# Tuning a minibinder against an alpha/beta hydrolase

The target is an alpha/beta hydrolase fold-3 domain-containing protein from Alphaproteobacteria: MPGTRLGRIVAQVRAAALHLQVIAPTLGADPARFTVSGHSAGAHLASYLAARGAQEASPPALPALRGILMVSGIYDLAGIPGSFLKHEAEMSVEEAEAWSPLSSAQLPGPSRIITRGALETAPFHDQAEALGERIAGTGQPCMVRCEPGLNHLSIVLSLADPASALGGILSALSTG

The starting binder has 79 residues: MKPKWFVVLLDEETDELSDLGPFDTYKEAKKAAEESGKEYFIFNITPKGELSRFDYTDNEEFLKRAIKKAKKKVKELKK

The predicted pose of the binder on its target:
Amino acid sequence: MPGTRLGRIVAQVRAAALHLQVIAPTLGADPARFTVSGHSAGAHLASYLAARGAQEASPPALPALRGILMVSGIYDLAGIPGSFLKHEAEMSVEEAEAWSPLSSAQLPGPSRIITRGALETAPFHDQAEALGERIAGTGQPCMVRCEPGLNHLSIVLSLADPASALGGILSALSTG
Amino acid sequence: MKPKWFVVLLDEETDELSDLGPFDTYKEAKKAAEESGKEYFIFNITPKGELSRFDYTDNEEFLKRAIKKAKKKVKELKK
Repeated sequence: MPGTRLGRIVAQVRAAALHLQVIAPTLGADPARFTVSGHSAGAHLASYLAARGAQEASPPALPALRGILMVSGIYDLAGIPGSFLKHEAEMSVEEAEAWSPLSSAQLPGPSRIITRGALETAPFHDQAEALGERIAGTGQPCMVRCEPGLNHLSIVLSLADPASALGGILSALSTG
Repeated sequence: MKPKWFVVLLDEETDELSDLGPFDTYKEAKKAAEESGKEYFIFNITPKGELSRFDYTDNEEFLKRAIKKAKKKVKELKK
């Protein structure tokens, strides 16, 4: 069977992160402080830098991460609004089940922060809480936050602002 | 050792904090916090004694106090 589209995207993200970690010193970056963040679909993909998909028979090759900041993600792809899957096109039910973080093994290593805006709709709140509960159930530390006054889009502006609470959290996650 | 869940509540009339717990699950902690009708902060203590899983309010002053109380709970449990 050809690989799933989402499975290939996850592999590409992992390969890119591994490569970036190798070349980090040439970019003036510290590979021991390798931290990732992602918003919406990006949060889902970032999670697989420290997670093993439900159908992955072998442990994946993953970068050594210090931290992951997951912002306004969807972690159960079967439970997201149909319009999102419709707009992304070509995702099968099997692919969604295989690549949902809520059914995936959460691997040790990074500090994890899972957040969403207070003004976002219920799925973003419920799934952030569920993922945090899943990670805590493995005995690993995580932080689940709710950002006051922000919705799904305005939270991106807060993430990009180093003077904001969320921008500061991202900086602290990378430094320590 | 199983992870344990705790809640910090704010009594807005007295400005006093109180706690609920331990709870065995997040769902039990969340239910109790919501039934209180008060602003709340939920945390978990990992088997290694680390704070995990915050459920924040937008009340920053309460949140700062609640985190401090949660850190004190961690020290009490390590005793």

The site spans a target helix (Glu129 to Gly137), a loop (Gly139 to Cys142) and a strand (Met143 to Cys146), with Arg116 and Pro148 nearby. Residues numbered above 100 are always the target's, and the rest are the binder's. Every structure and binding outcome here is computed, not measured.

Each mutant is compared with the parent, the best design so far.

## 1. K27R+F54N

Q: What is the expected binding outcome of K27R+F54N?

A: Probably much weaker binding. In the parent, Lys27 on the first helix grazes Glu133, while Phe54 on the fourth strand rests against Val144. The mutant has no reliable pose. Losing a hydrophobic ring is a plausible cause, though the replacements are not separated.

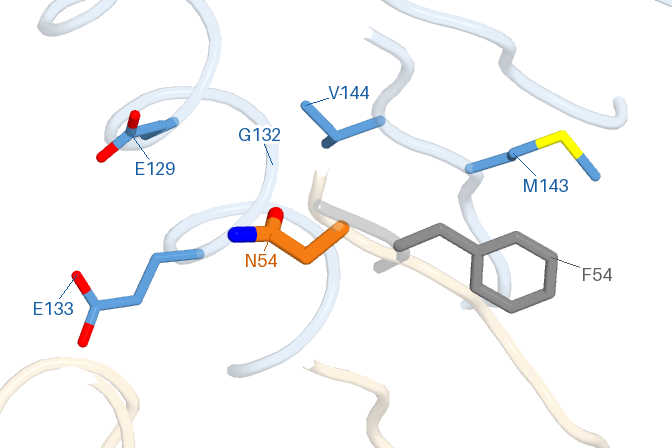
F54N overlaid on the parent's pose near Glu129 and Val144, with the old side chain gray, the new one orange and target residues blue. In every panel, a dashed line is a polar contact in that particular model; some don't hold up in repeat predictions, and the text doesn't count them.

## 2. W5Y+S52M

Q: Is the binder predicted to bind better with W5Y+S52M?

A: No, far worse. Trp5 on the first strand covers Ala136, and Ser52 on the fourth hydrogen-bonds to the Cys142 backbone. Tyrosine is smaller, methionine cannot make that bond, and the modelled complex becomes uncertain.

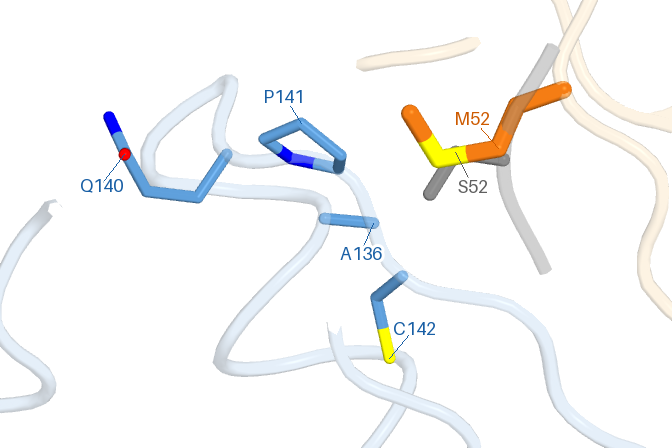
S52M beside Pro141 and Cys142.

## 3. P3F+S52A

Q: Is the P3F+S52A version a better binder than the parent?

A: No, it is predicted to be much poorer, with no dependable pose. Pro3, a loop residue just brushing Ala136, becomes bulky, while Ser52 loses its hydroxyl. Either change could be responsible.

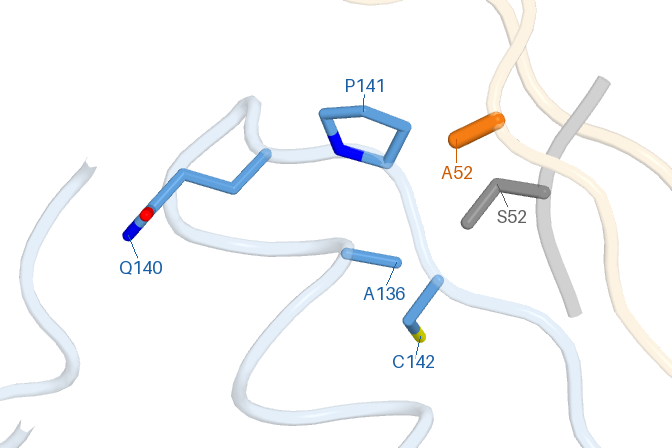
S52A near Ala136 and Cys142.

## 4. N44F

Q: What should N44F do to binding?

A: Probably very little. Asn44 on the third strand hardly reaches Ala136. Phenylalanine does settle against it, but that contact brings no clear gain, and the parent stays.

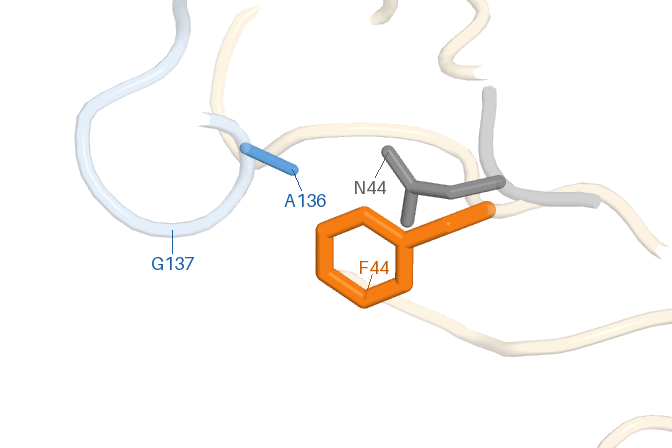
N44F next to Ala136 and Gly137.

## 5. R53K+F54D

Q: Does R53K+F54D improve predicted binding?

A: No, it is far worse, and the binder's position is unresolved. Arg53 pairs with Cys142 through its backbone, which lysine could also do. That makes a charge replacing the Phe54 ring against Val144 the likelier culprit.

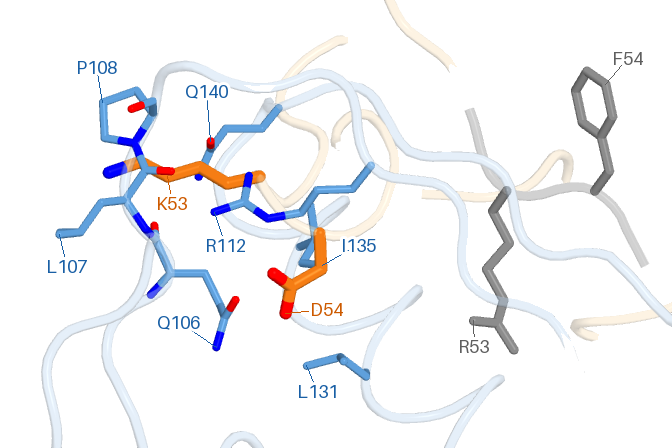
R53K+F54D overlaid on the parent's pose, with target residues including Leu131, Ile135 and Gln140.

## 6. S52D+Y56D

Q: Does the S52D+Y56D version outdo the parent?

A: No, it is expected to bind much more weakly, and no convincing pose emerges. Loop residue Tyr56 has no consistent contact to lose. Aspartate at 52 cannot donate serine's bond to Cys142, and both new charges may suit this glutamate-bearing site poorly.

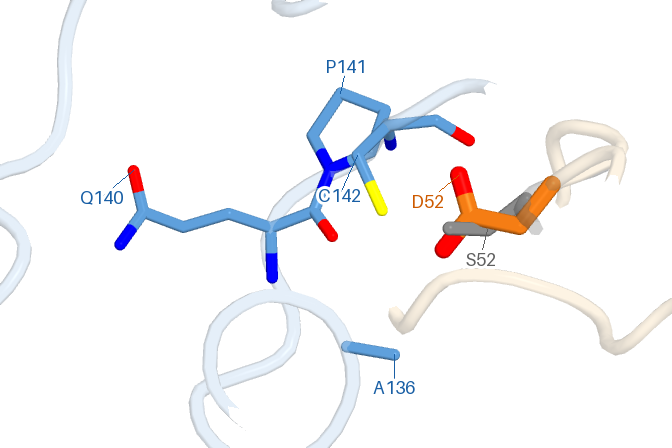
S52D overlaid on the parent's pose near Pro141 and Cys142.

## 7. W5Y

Q: What is the expected outcome of W5Y alone?

A: Probably diminished binding, with an uncertain pose. Tryptophan's broader ring seems to cover Ala136 better. The drop is smaller than in mutant 2, suggesting that Met52 added its own penalty there.

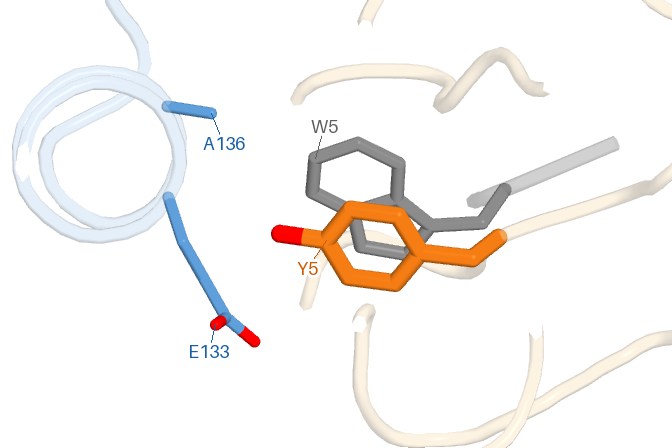
W5Y beside Glu133 and Ala136.

## 8. D55S

Q: Is predicted binding better with D55S?

A: Yes, better. Asp55 on the fourth strand only skims Arg116 and Val144. Ser55 pairs backbone to backbone with Val144, hydrogen-bonds through its backbone to Arg116 and lies against Arg145, although Tyr26 loses its bond to Glu129. A small, neutral side chain may let the strands close up. This mutant becomes the parent.

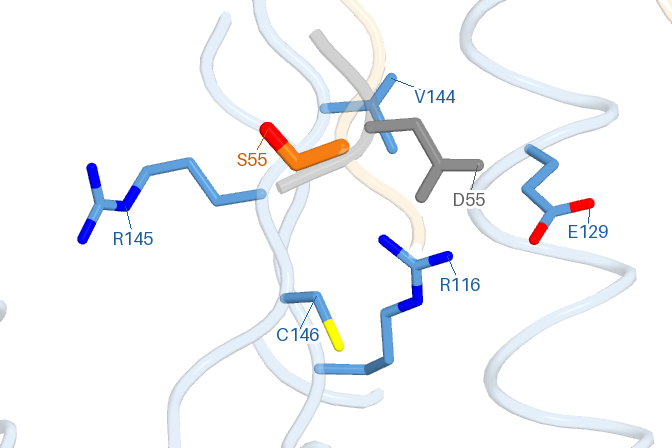
D55S with Arg116, Val144 and Arg145.

## 9. N44F

Q: Is the N44F version of this new parent a better binder?

A: No, it is predicted to be far poorer. Asn44 still only brushes Ala136, yet the replacement tolerated earlier now leaves no reliable pose. Perhaps the extended strand pairing leaves less room for a ring.

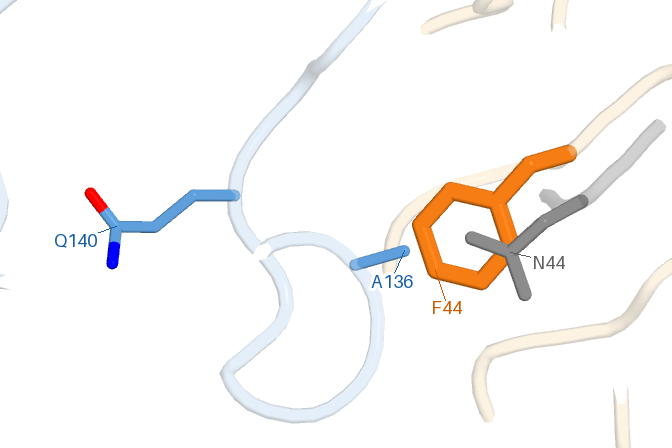
N44F near Ala136 and Gln140.

## 10. E13D+N44F

Q: What binding outcome is expected from E13D+N44F?

A: Probably a large loss, again without a settled pose. Glu13 sits in a loop with no lasting target contact, and shortening it does not rescue Phe44.

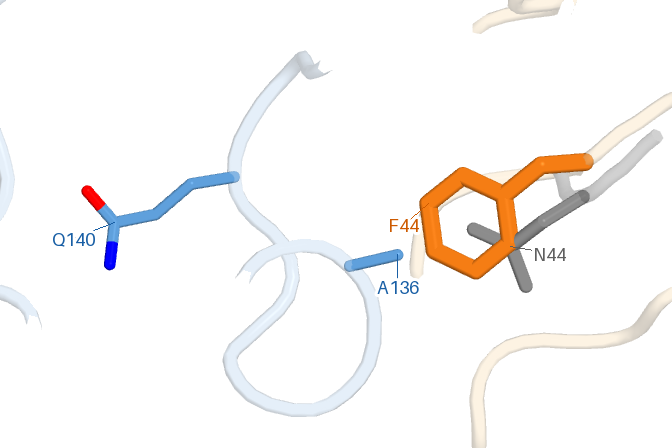
N44F with Ala136 and Gln140.

## 11. N44F+S52G

Q: Does the modelled binder do better with N44F+S52G?

A: Yes, better. Where Asn44 grazed Ala136, Phe44 now nestles against Ala136, Pro141 and Cys142. Gly52 gives up serine's hydrogen bond and nearly all contact with Cys142. Pro3 gains contact with Ala136, Thr46 with Gln140 and Phe54 with Glu129, while Ser55 loses its bond to Arg116.

Only Gly52 distinguishes this from mutant 9, so removing that side chain probably makes room for the ring. Both replacements carry forward.

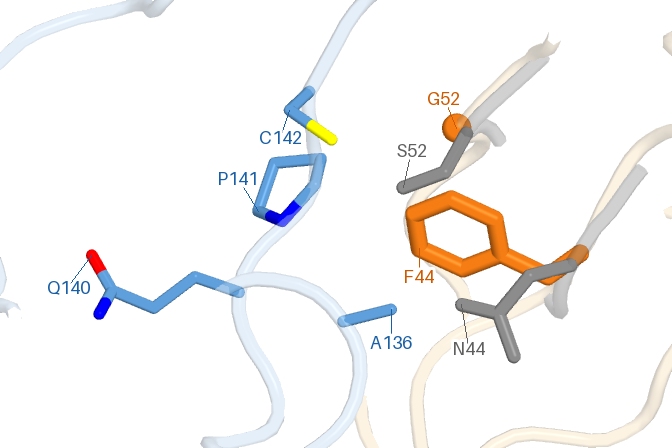
N44F+S52G against Ala136, Pro141 and Cys142.

## 12. F54Q

Q: Is the F54Q version a better binder than the parent?

A: No, it is predicted to be much poorer and loses its defined pose. Phe54 spans Glu129, Gly132 and Val144, bridging the target's helix and strand. This lone replacement suggests that a flexible polar chain cannot fill that space, consistent with mutants 1 and 5.

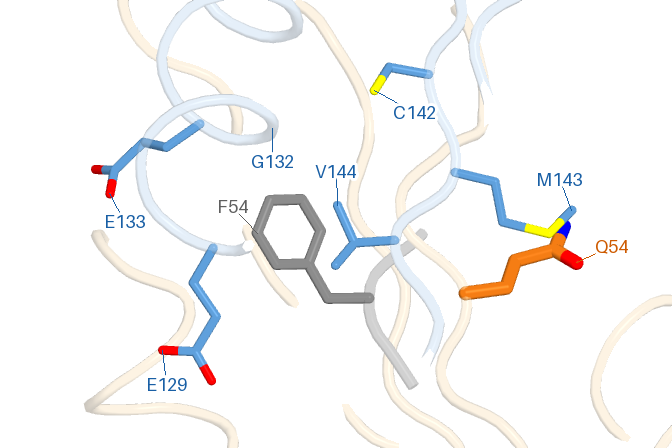
F54Q among Glu129, Gly132 and Val144.

## 13. F41E+R53Q

Q: What is the expected outcome of F41E+R53Q?

A: Probably improved binding. Position 41, on the third strand, makes no steady target contact either way. Gln53 keeps arginine's backbone bonds to Cys142 and Val144, drops its contact with Met143 and removes a positive charge near Arg145. Relieved repulsion is a reasonable explanation, though Glu41 may contribute. Both are kept.

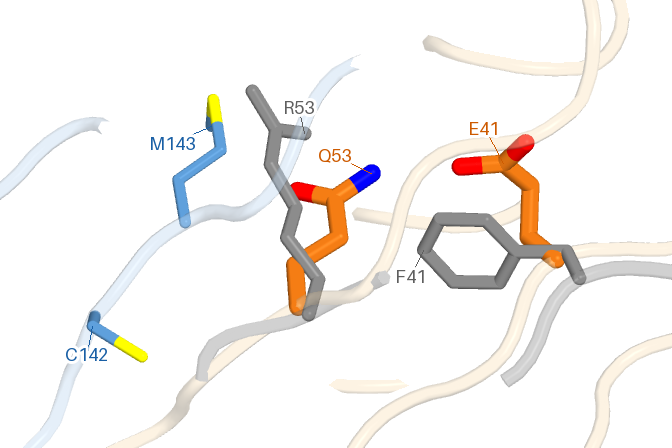
F41E+R53Q, shown with Cys142 and Met143.

## 14. P3F+T46L

Q: Does P3F+T46L give better predicted binding?

A: No, far worse, with no trustworthy pose. Pro3 rests on Ala136, and Thr46 on the third strand fits against Gly139, Gln140 and Pro141. Both replacements add bulk, and either might crowd the target.

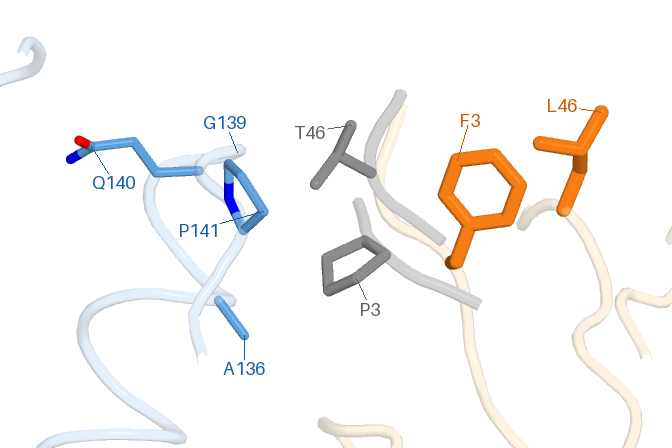
P3F+T46L overlaid on the parent's pose near Ala136, Gly139 and Pro141.

## 15. F44N+Q53R

Q: Does the F44N+Q53R version beat the parent?

A: No, it is expected to bind far more weakly, and its placement is uncertain. These reversions remove the ring from Ala136, Pro141 and Cys142 and restore the charge that sat near Arg145. With Gly52 retained, Asn44 may leave a hollow.

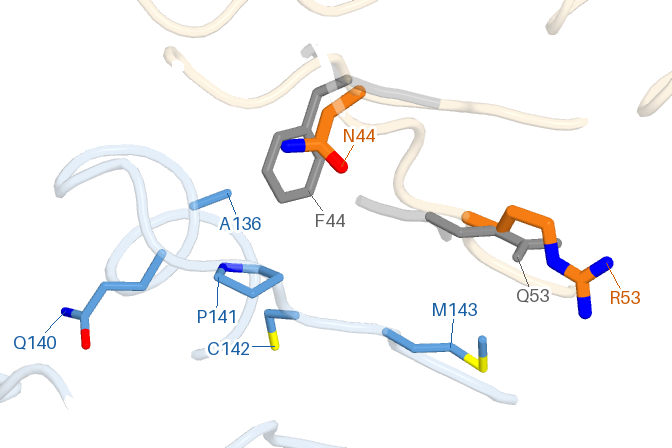
F44N+Q53R near Ala136, Cys142 and Met143.

## 16. Y26F+E50R

Q: How is Y26F+E50R expected to affect binding?

A: It probably improves it. In this parent, Tyr26 on the first helix again hydrogen-bonds to Glu129. Phe26 loses that bond but still leans on Glu129 and Glu133. Arg50 on the fourth strand touches Pro141 as glutamate did, and Phe54 loses a contact with Glu133. These contacts do not explain the gain. The pair carries forward.

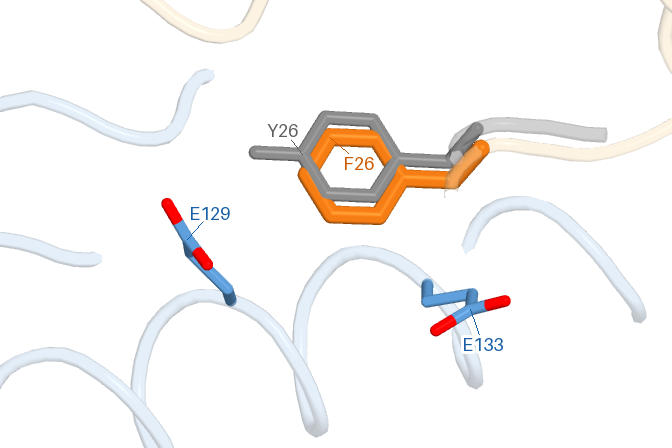
Y26F beside Glu129 and Glu133.

## 17. F44Y+S55L

Q: Is binding predicted to be better with F44Y+S55L?

A: No, far worse. Tyr44 keeps the ring's contacts and adds hydrogen bonds to the Gln140 and Cys142 backbones. Leu55 keeps the Val144 pairing and reaches Met143, while Thr46 loses Pro141. The extra bulk may strain the fit, but the contacts alone do not account for so large a drop.

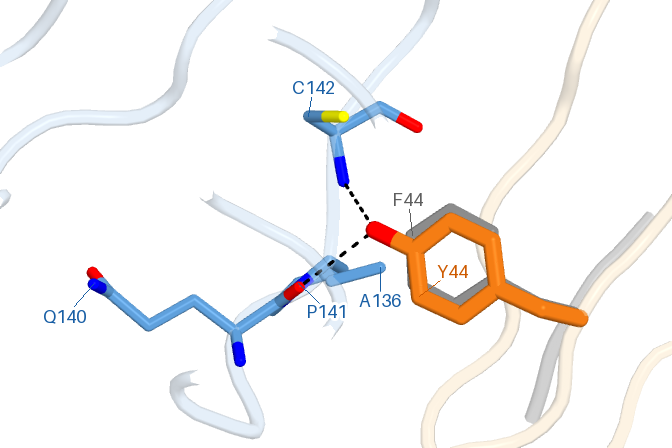
F44Y with Ala136, Gln140 and Cys142.

## 18. P47G+R50H

Q: Is the P47G+R50H version a better binder than the parent?

A: No, they are predicted to be on par. Gly47 loses the loop proline's faint touch on Gly139, His50 takes over arginine's contact with Pro141, and Thr46 slips off Pro141. This edge seems tolerant, and the parent stays.

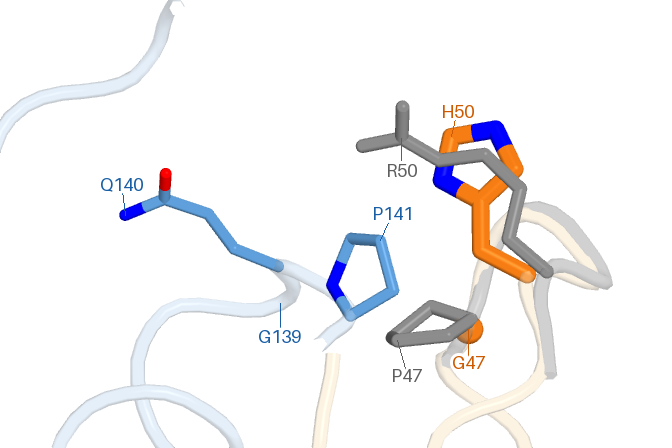
P47G+R50H near Gly139 and Pro141.

## What this target wants

The best design is mutant 16, carrying Y26F+F41E+N44F+E50R+S52G+R53Q+D55S. It is predicted to bind far better than the start, with a confidently modelled interface.

Its sequence is: MKPKWFVVLLDEETDELSDLGPFDTFKEAKKAAEESGKEYEIFFITPKGRLGQFSYTDNEEFLKRAIKKAKKKVKELKK

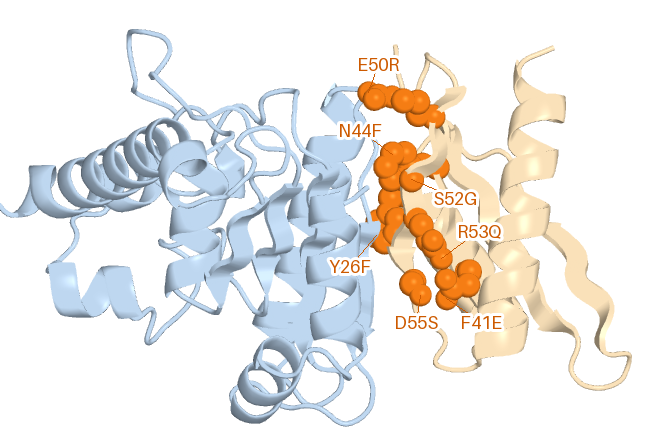
The final complex, with the target pale blue, the binder pale orange and side chains that differ from the start as orange spheres.

The predictions favor a binder strand that pairs with the target's Cys142 and Val144 through backbone bonds from positions 53 and 55. Neutral, polar side chains do well there: glutamine at 53 and the small serine at 55.

They also favor aromatic cover beside that strand: Phe54 over Gly132 and Val144, Trp5 on Ala136, and Phe44 against Ala136, Pro141 and Cys142. With Ser55 present, Phe44 pays off only alongside Gly52. Along the target helix, Phe26 lies on Glu129 and Glu133, Lys30 and Lys27 form salt bridges with them, and Tyr56 hydrogen-bonds to Glu129. Positions 47 and 50 appear more forgiving.

The clearest things to avoid are a polar residue at 54 and a smaller ring at 5. Evidence from paired replacements also cautions against positive charge at 53 and added bulk at 3, 46, 52 or 55, or a hydroxyl on the ring at 44. Extra hydrogen bonds do not guarantee better predicted binding, and a replacement needs retesting whenever its neighbors change.